# Side-chain swaps in a minibinder against proteasome assembly chaperone 4

Our target was proteasome assembly chaperone 4 from Daphnia.

Target sequence: MSPIGIHQFSGKVLDKNVCFQALKLTDQLLLWIGMESDPSFKDFAVAMSTPYEKSPTTVKMLGDPSSLTSSTLASRLSKRCKKPVFVSFNISETNQELFTKIEERLLEEIMISPELF

Starting minibinder: EEVPVAAIIMRGDEDPDELEDKLAFLEELAGVRVRVFPVDVGDRRTHVLIFAAEDATDEEIEEAEEEAEAEVRR

Predicted structure:
């Protein structure tokens, strides 16, 4: 097993200070997204590609089944990065604008430093 | 940075053994072992989540746990 790559970064997204922790595993990516003021790990989903579907298959592993933030982001990132992606999205009171801006900030980081993902 | 063991520090809202069990699937799916343990400072409970590569040694895991606990207690 190869060592774990760690990439931590943060940014102000709208009026929130959002923290990202990326763990680069051998052939998977694990992302924690949350707030430094309230660091929780309550929601968790994985997305992976199968040879039978164009879109990744998602599985919710932890958290409220009605919350789709972790699953949605995992699916989109798994398609872009072409590997399994685990996402733990832990920001309360997320609306669509905030979620979109958080995703944009994450994608910008992946574009700038792709080797860390 | 590359490390054999990574730690995430978070608020301890739930039973750490239950969370560890719920994350146990990561060993099969991603090849990482997960441990969750509480660190209490006064009335505040914090959980440390440890993600260890399969080939991480017991010494490497213990060192990461000690460092994370020390960080929480600062």
């Amino acid at each position: 097993m190869s060592p774990i790559g760690i990439h931590q970064f943060s940014g102000k997204v709208l009026d929130k200070n959002v923290c990202f922790q990326a763990l680069k595993l051998t052939d998977q990516l694990l992302l924690w997204i949350g707030m430094e003021s309230d660091p929780s790990f309550k929601d968790f989903a994985v997305a992976m590609s199968t040879p039978y579907e164009k879109s990744p298959t998602t599985v919710k592993m932890l958290g409220d089944p009605s919350s789709l933030t972790s699953s949605t982001l995992a699916s989109r990132l798994s398609k872009r990065c072409k590997k399994p992606v685990f996402v733990s999205f832990n920001i309360s009171e997320t609306n669509q604008e905030l979620f979109t801006k958080i995703e944009e900030r994450l994608l910008e980081e992946i574009m700038i430093s792709p080797e860390l993902f | 940075e590359e490390v054999p063991v990574a730690a995430i520090i978070m608020r301890g809202d739930e039973d750490p053994d239950e969370l560890e069990d719920k994350l146990a699937f990561l060993e099969e799916l991603a090849g990482v072992r997960v441990r969750v343990f509480p660190v209490d400072v006064g009335d505040r409970r914090t959980h440390v989540l440890i993600f260890a590569a399969e080939d991480a040694t017991d010494e490497e895991i213990e060192e990461a746990e000690e460092e994370a606990e020390a960080e929480v207690r600062r």

Every structure and outcome here came from computer prediction, and none was measured at the bench.

## 1. Phe25→Glu

We began on the binder's first helix, where Phe25 rested against the target's Phe44, Met61 and Phe86. Swapping it for glutamate was predicted to weaken binding. Glu25 only grazed Met61, and a charged group was probably a poor partner for that greasy patch. We kept the starting sequence as the working design.

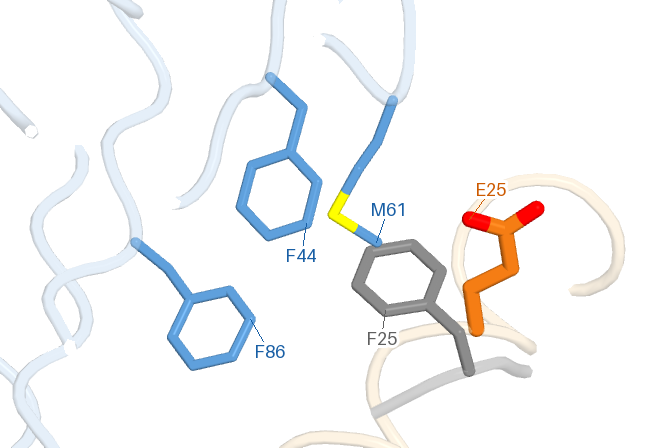
Phe25→Glu beside target Phe44, Met61 and Phe86, with the old side chain gray, the new one orange and target residues blue. Dashes in these pictures mark polar contacts in a single prediction; only those that persist from model to model count as bonds in the text.

## 2. Leu23→Phe and Ala30→Ile

On the same helix, the binder's Leu23 touched target Phe41 and Phe44, while Ala30 touched Phe86. Enlarging both was computed to be strongly unfavorable. The mutant could not be placed on the target with confidence, so we had no contacts to read. Crowding was plausible, but either swap could have caused it.

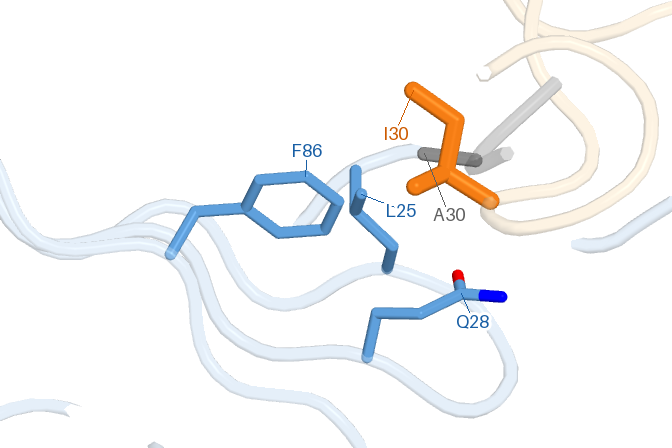
Ala30→Ile with target Leu25, Gln28 and Phe86.

## 3. Lys22→Ala

Next came Lys22, also on that helix, lying against target Leu62. With alanine there, binding was predicted to strengthen. Ala22 met both Met61 and Leu62, and the binder's Glu18 and Leu19 picked up target Leu62 and Phe41, respectively. A small, helix-friendly residue may have let the helix settle closer. This became the working design.

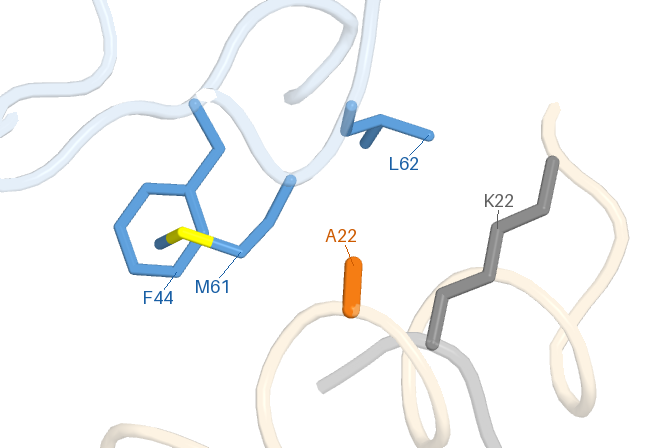
Lys22→Ala with target Phe44, Met61 and Leu62.

## 4. Glu1→Ser

In the binder's first strand, Glu1 made a backbone hydrogen bond to target Ile6. Serine left predicted binding essentially unchanged. The bond survived, as you might expect when the main chain does the work, and we stayed with glutamate.

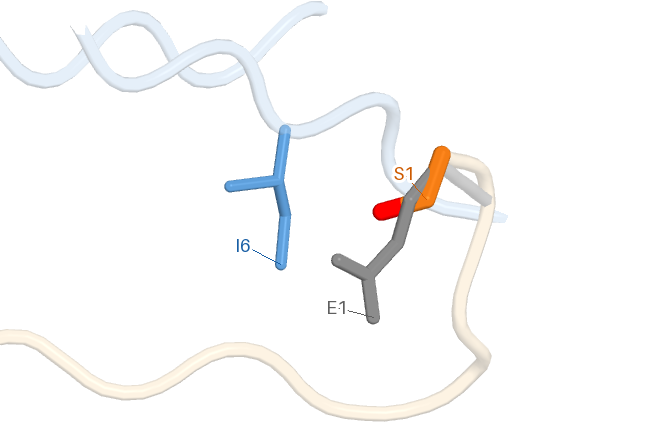
Glu1→Ser next to target Ile6.

## 5. Arg11→Asn

Arg11, in the binder's second strand, was hydrogen-bonded to target Pro39, backbone to backbone. The swap to asparagine was computed to be favorable, and we carried it forward. Asn11 held the same bond, while elsewhere the binder's Glu1 gained packing against target Ile6 and Glu14 lost a hydrogen bond to Phe41. Those shifts did not clearly explain the gain.

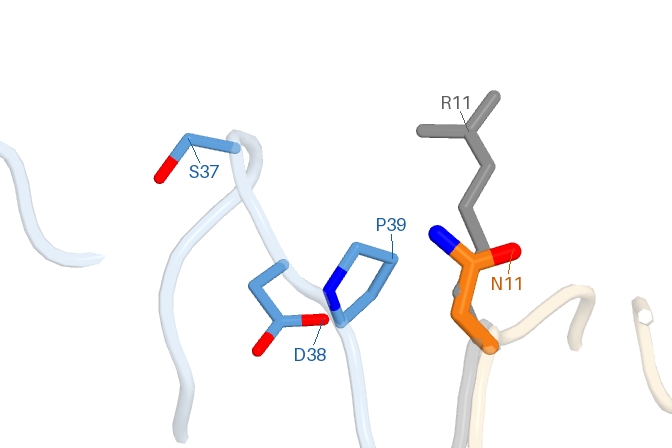
Arg11→Asn near target Ser37, Asp38 and Pro39.

## 6. Glu14→Tyr and Leu26→Val

This mutant changed Glu14, a loop residue leaning on target Lys42, and Leu26, a helix residue against target Phe86. Together the swaps were predicted to weaken binding sharply. Tyr14 found no lasting partner; Val26 touched Phe44 and Phe86, but the binder's Ala22 lost Leu62. Removing an acid near a lysine could have hurt, as could valine's poor fit to helices.

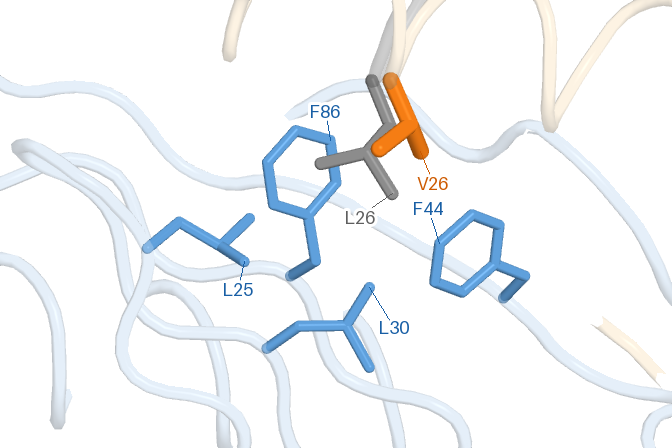
Leu26→Val among target Leu25, Leu30, Phe44 and Phe86.

## 7. Ile8→Met and Phe25→Ile

Ile8, in the second strand, hardly reached the target's Gln21 and Leu23. Phe25 by then lay against target Val46, Met48 and Phe86. For this pair of swaps, the computed effect was strongly favorable, and both entered the working design.

Met8 packed against the target's Gln21, Leu23 and Trp32, and Ile25 against Met61 and Phe86. The binder's Leu26 also gained target Leu30. Methionine's longer reach may have filled empty space while isoleucine kept its patch nonpolar, though neither swap was tested alone.

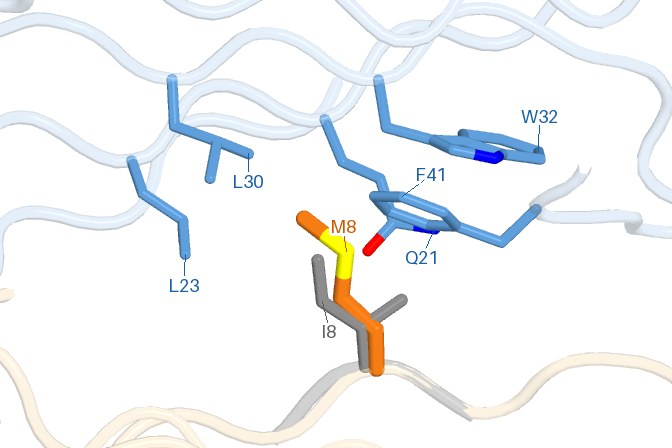
Ile8→Met with target Gln21, Leu23, Leu30, Trp32 and Phe41.

## 8. Glu1→Ser and Met10→Val

Here we revisited Glu1, still bonded to target Ile6, along with Met10, which stretched from the second strand across target Trp32, Pro39, Ser40 and Phe41. Predicted binding weakened greatly. Ser1 kept the backbone bond, but Val10 retained only Phe41, and neighboring Asn11 lost its packing on target Ser40. Since serine alone had been neutral in an earlier design, the short valine was the likelier cause.

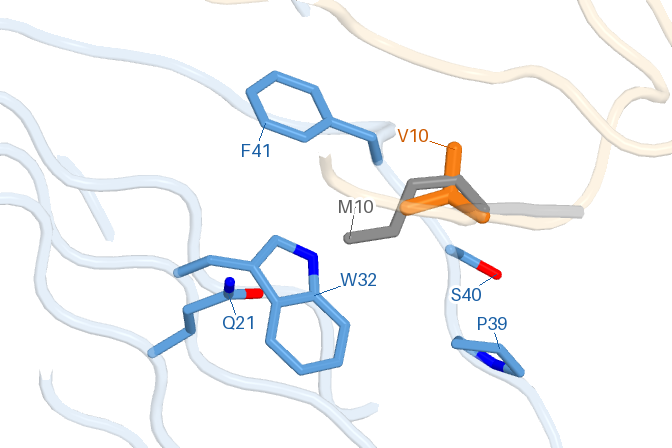
Met10→Val with target Gln21, Trp32, Pro39, Ser40 and Phe41.

## 9. Glu18→Met

Back on the first helix, Glu18 now just brushed target Leu62. Methionine made no appreciable difference to computed binding. It did pack against Leu62, but perhaps that contact was too peripheral to matter. The working design stood.

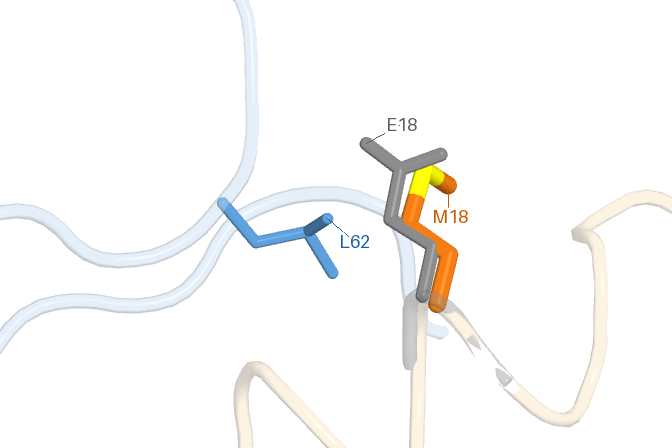
Glu18→Met beside target Leu62.

## 10. Asn11→Arg and Leu26→Met

By this point, the binder's Asn11 hydrogen-bonded to target Asp38 and the Pro39 backbone, and nestled against Pro39 and Ser40. Leu26 sat on target Leu30 and Phe86. The double swap was computed to be unfavorable. Arg11 stayed on Pro39 but gave up Asp38 and Ser40, while Met26 added Phe44 to leucine's contacts. Losing asparagine's polar bonds fitted our earlier preference for it, though methionine may have contributed.

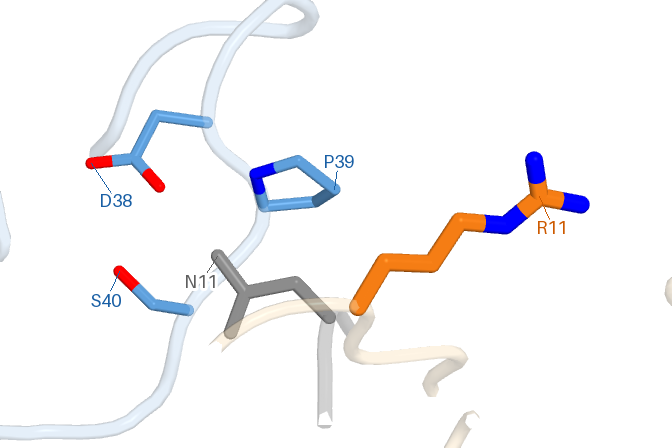
Asn11→Arg near target Asp38, Pro39 and Ser40.

## 11. Leu49→Ile

In the binder's fourth strand, Leu49 touched target Phe41. The prediction for isoleucine came out about level, so leucine stayed. Ile49 reached the same ring, suggesting that either shape would serve.

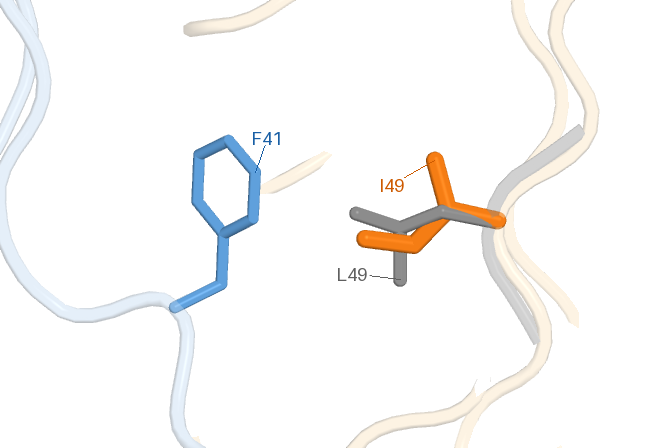
Leu49→Ile against target Phe41.

## 12. Ala22→Thr

We returned to Ala22, tucked against target Met61 and Leu62. Threonine was predicted to weaken binding severely. Thr22 kept Met61 but lost Leu62, and farther away the binder's Asn11 loosened its hold on target Pro39 and Ser40. Remember that lysine had also done worse than alanine: this spot probably had little room for a larger, polar side chain.

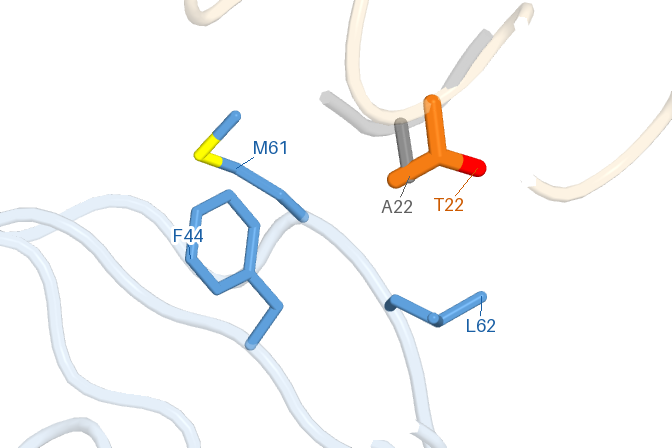
Ala22→Thr with target Phe44, Met61 and Leu62.

## 13. Val32→Phe

Val32, in the loop after the first helix, contacted target Leu25. Putting phenylalanine there was computed to be unfavorable. The ring kept Leu25 and added Ile4, yet the binder's Leu29 lost its hydrogen bond to target Gln28, and Met8 lost Gln21. The extra bulk may have nudged the binder out of place.

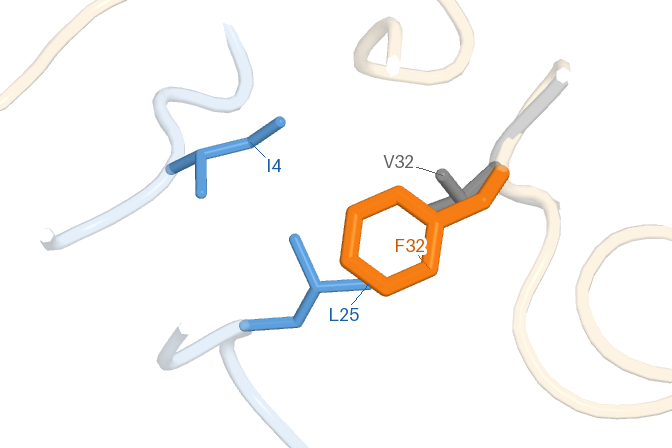
Val32→Phe beside target Ile4 and Leu25.

## 14. Leu26→Ser

Now we changed the binder's Leu26 on its own, where it bridged target Leu30 and Phe86. Serine brought a large drop in predicted binding. Ser26 touched only Phe86, presumably leaving a gap and a hydroxyl group in a hydrophobic part of the interface.

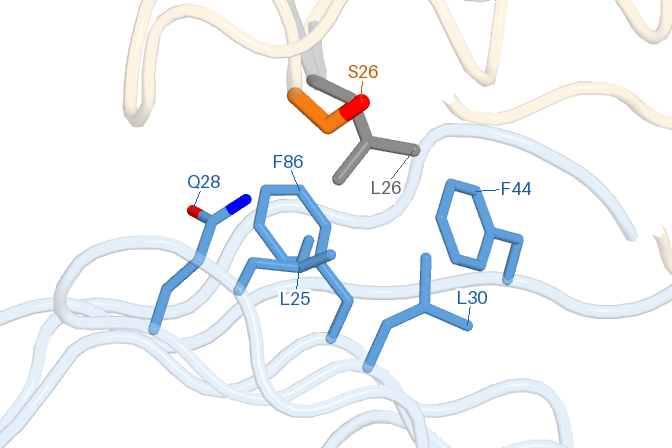
Leu26→Ser among target Leu25, Gln28, Leu30, Phe44 and Phe86.

## 15. Glu1→Asp and Leu49→Val

This mutant shortened two strand residues: Glu1, backbone-bonded to target Ile6, and Leu49, resting on target Phe41. The combination was computed to be highly unfavorable. Asp1 preserved the bond, whereas Val49 had no consistent target contact, and the binder's Ile25 and Leu26 lost Phe86 and Leu30, respectively. Valine may have been too short, but we could not rule out the aspartate.

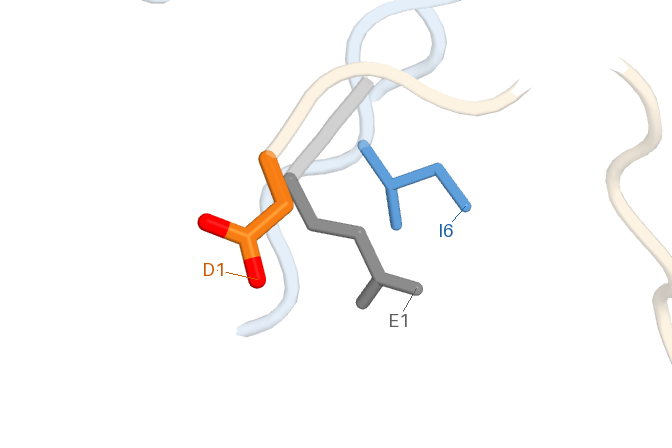
Glu1→Asp next to target Ile6.

## 16. Ala52→Phe

Ala52, in the fourth strand, made only glancing contact with target Ile4. Phenylalanine was predicted to weaken binding substantially. It got no better grip on Ile4, while the binder's Ala6 lost that residue and Met10 lost target Trp32 and Pro39. The ring may have disturbed the binder's own packing.

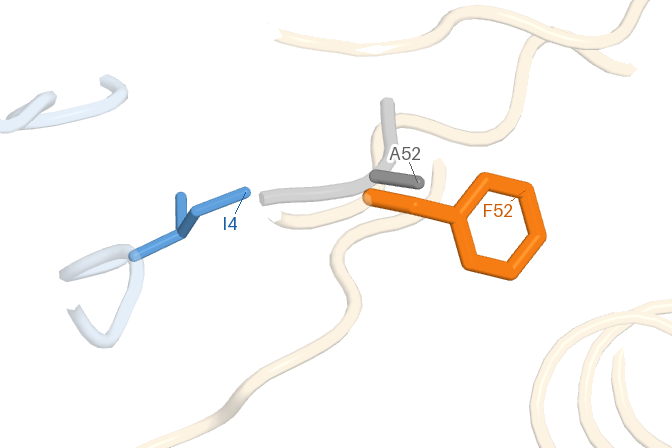
Ala52→Phe near target Ile4.

## What the predictions favored

The best design was mutant 7, carrying Ile8→Met, Arg11→Asn, Lys22→Ala and Phe25→Ile. It had a confidently modelled interface and was predicted to bind much more strongly than the start.

Final minibinder: EEVPVAAMIMNGDEDPDELEDALAILEELAGVRVRVFPVDVGDRRTHVLIFAAEDATDEEIEEAEEEAEAEVRR

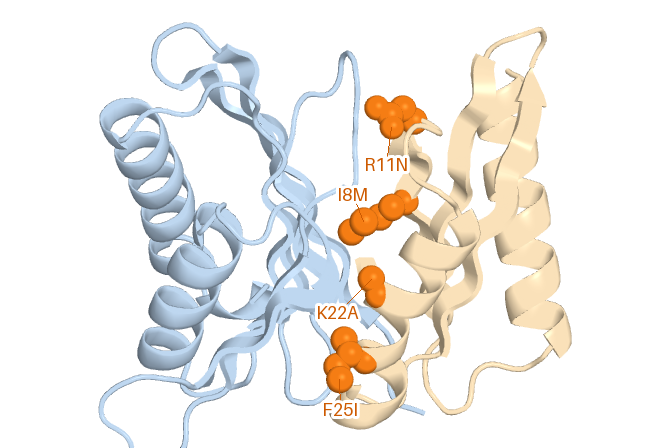
The final complex, with the target pale blue, the binder pale orange and side chains that differ from the start as orange spheres.

So what did this target want? The predictions favored a hydrophobic face held by backbone hydrogen bonds, from binder positions 1 and 3 to target Ile6 and Ile4, and from position 11 to Pro39. They favored long, flexible methionines at binder positions 8 and 10, reaching target Trp32, and asparagine at 11 beside target Asp38, although the evidence for Met8 and Met10 came from paired swaps.

Along the binder's helix, they favored alanine at 22 against target Met61 and Leu62, with nonpolar residues such as Ile25 and Leu26 over target Phe86. The binder's Leu19 and Leu23 covered target Phe41, joined by Leu49, where isoleucine did equally well.

They argued against charge at binder position 25, a small polar residue at 26, larger polar residues at 22, aromatic bulk at 32 or 52, and enlarging 23 and 30 together. Shortening 10 or 49 to valine also looked risky, probably because those side chains needed their length to reach the target.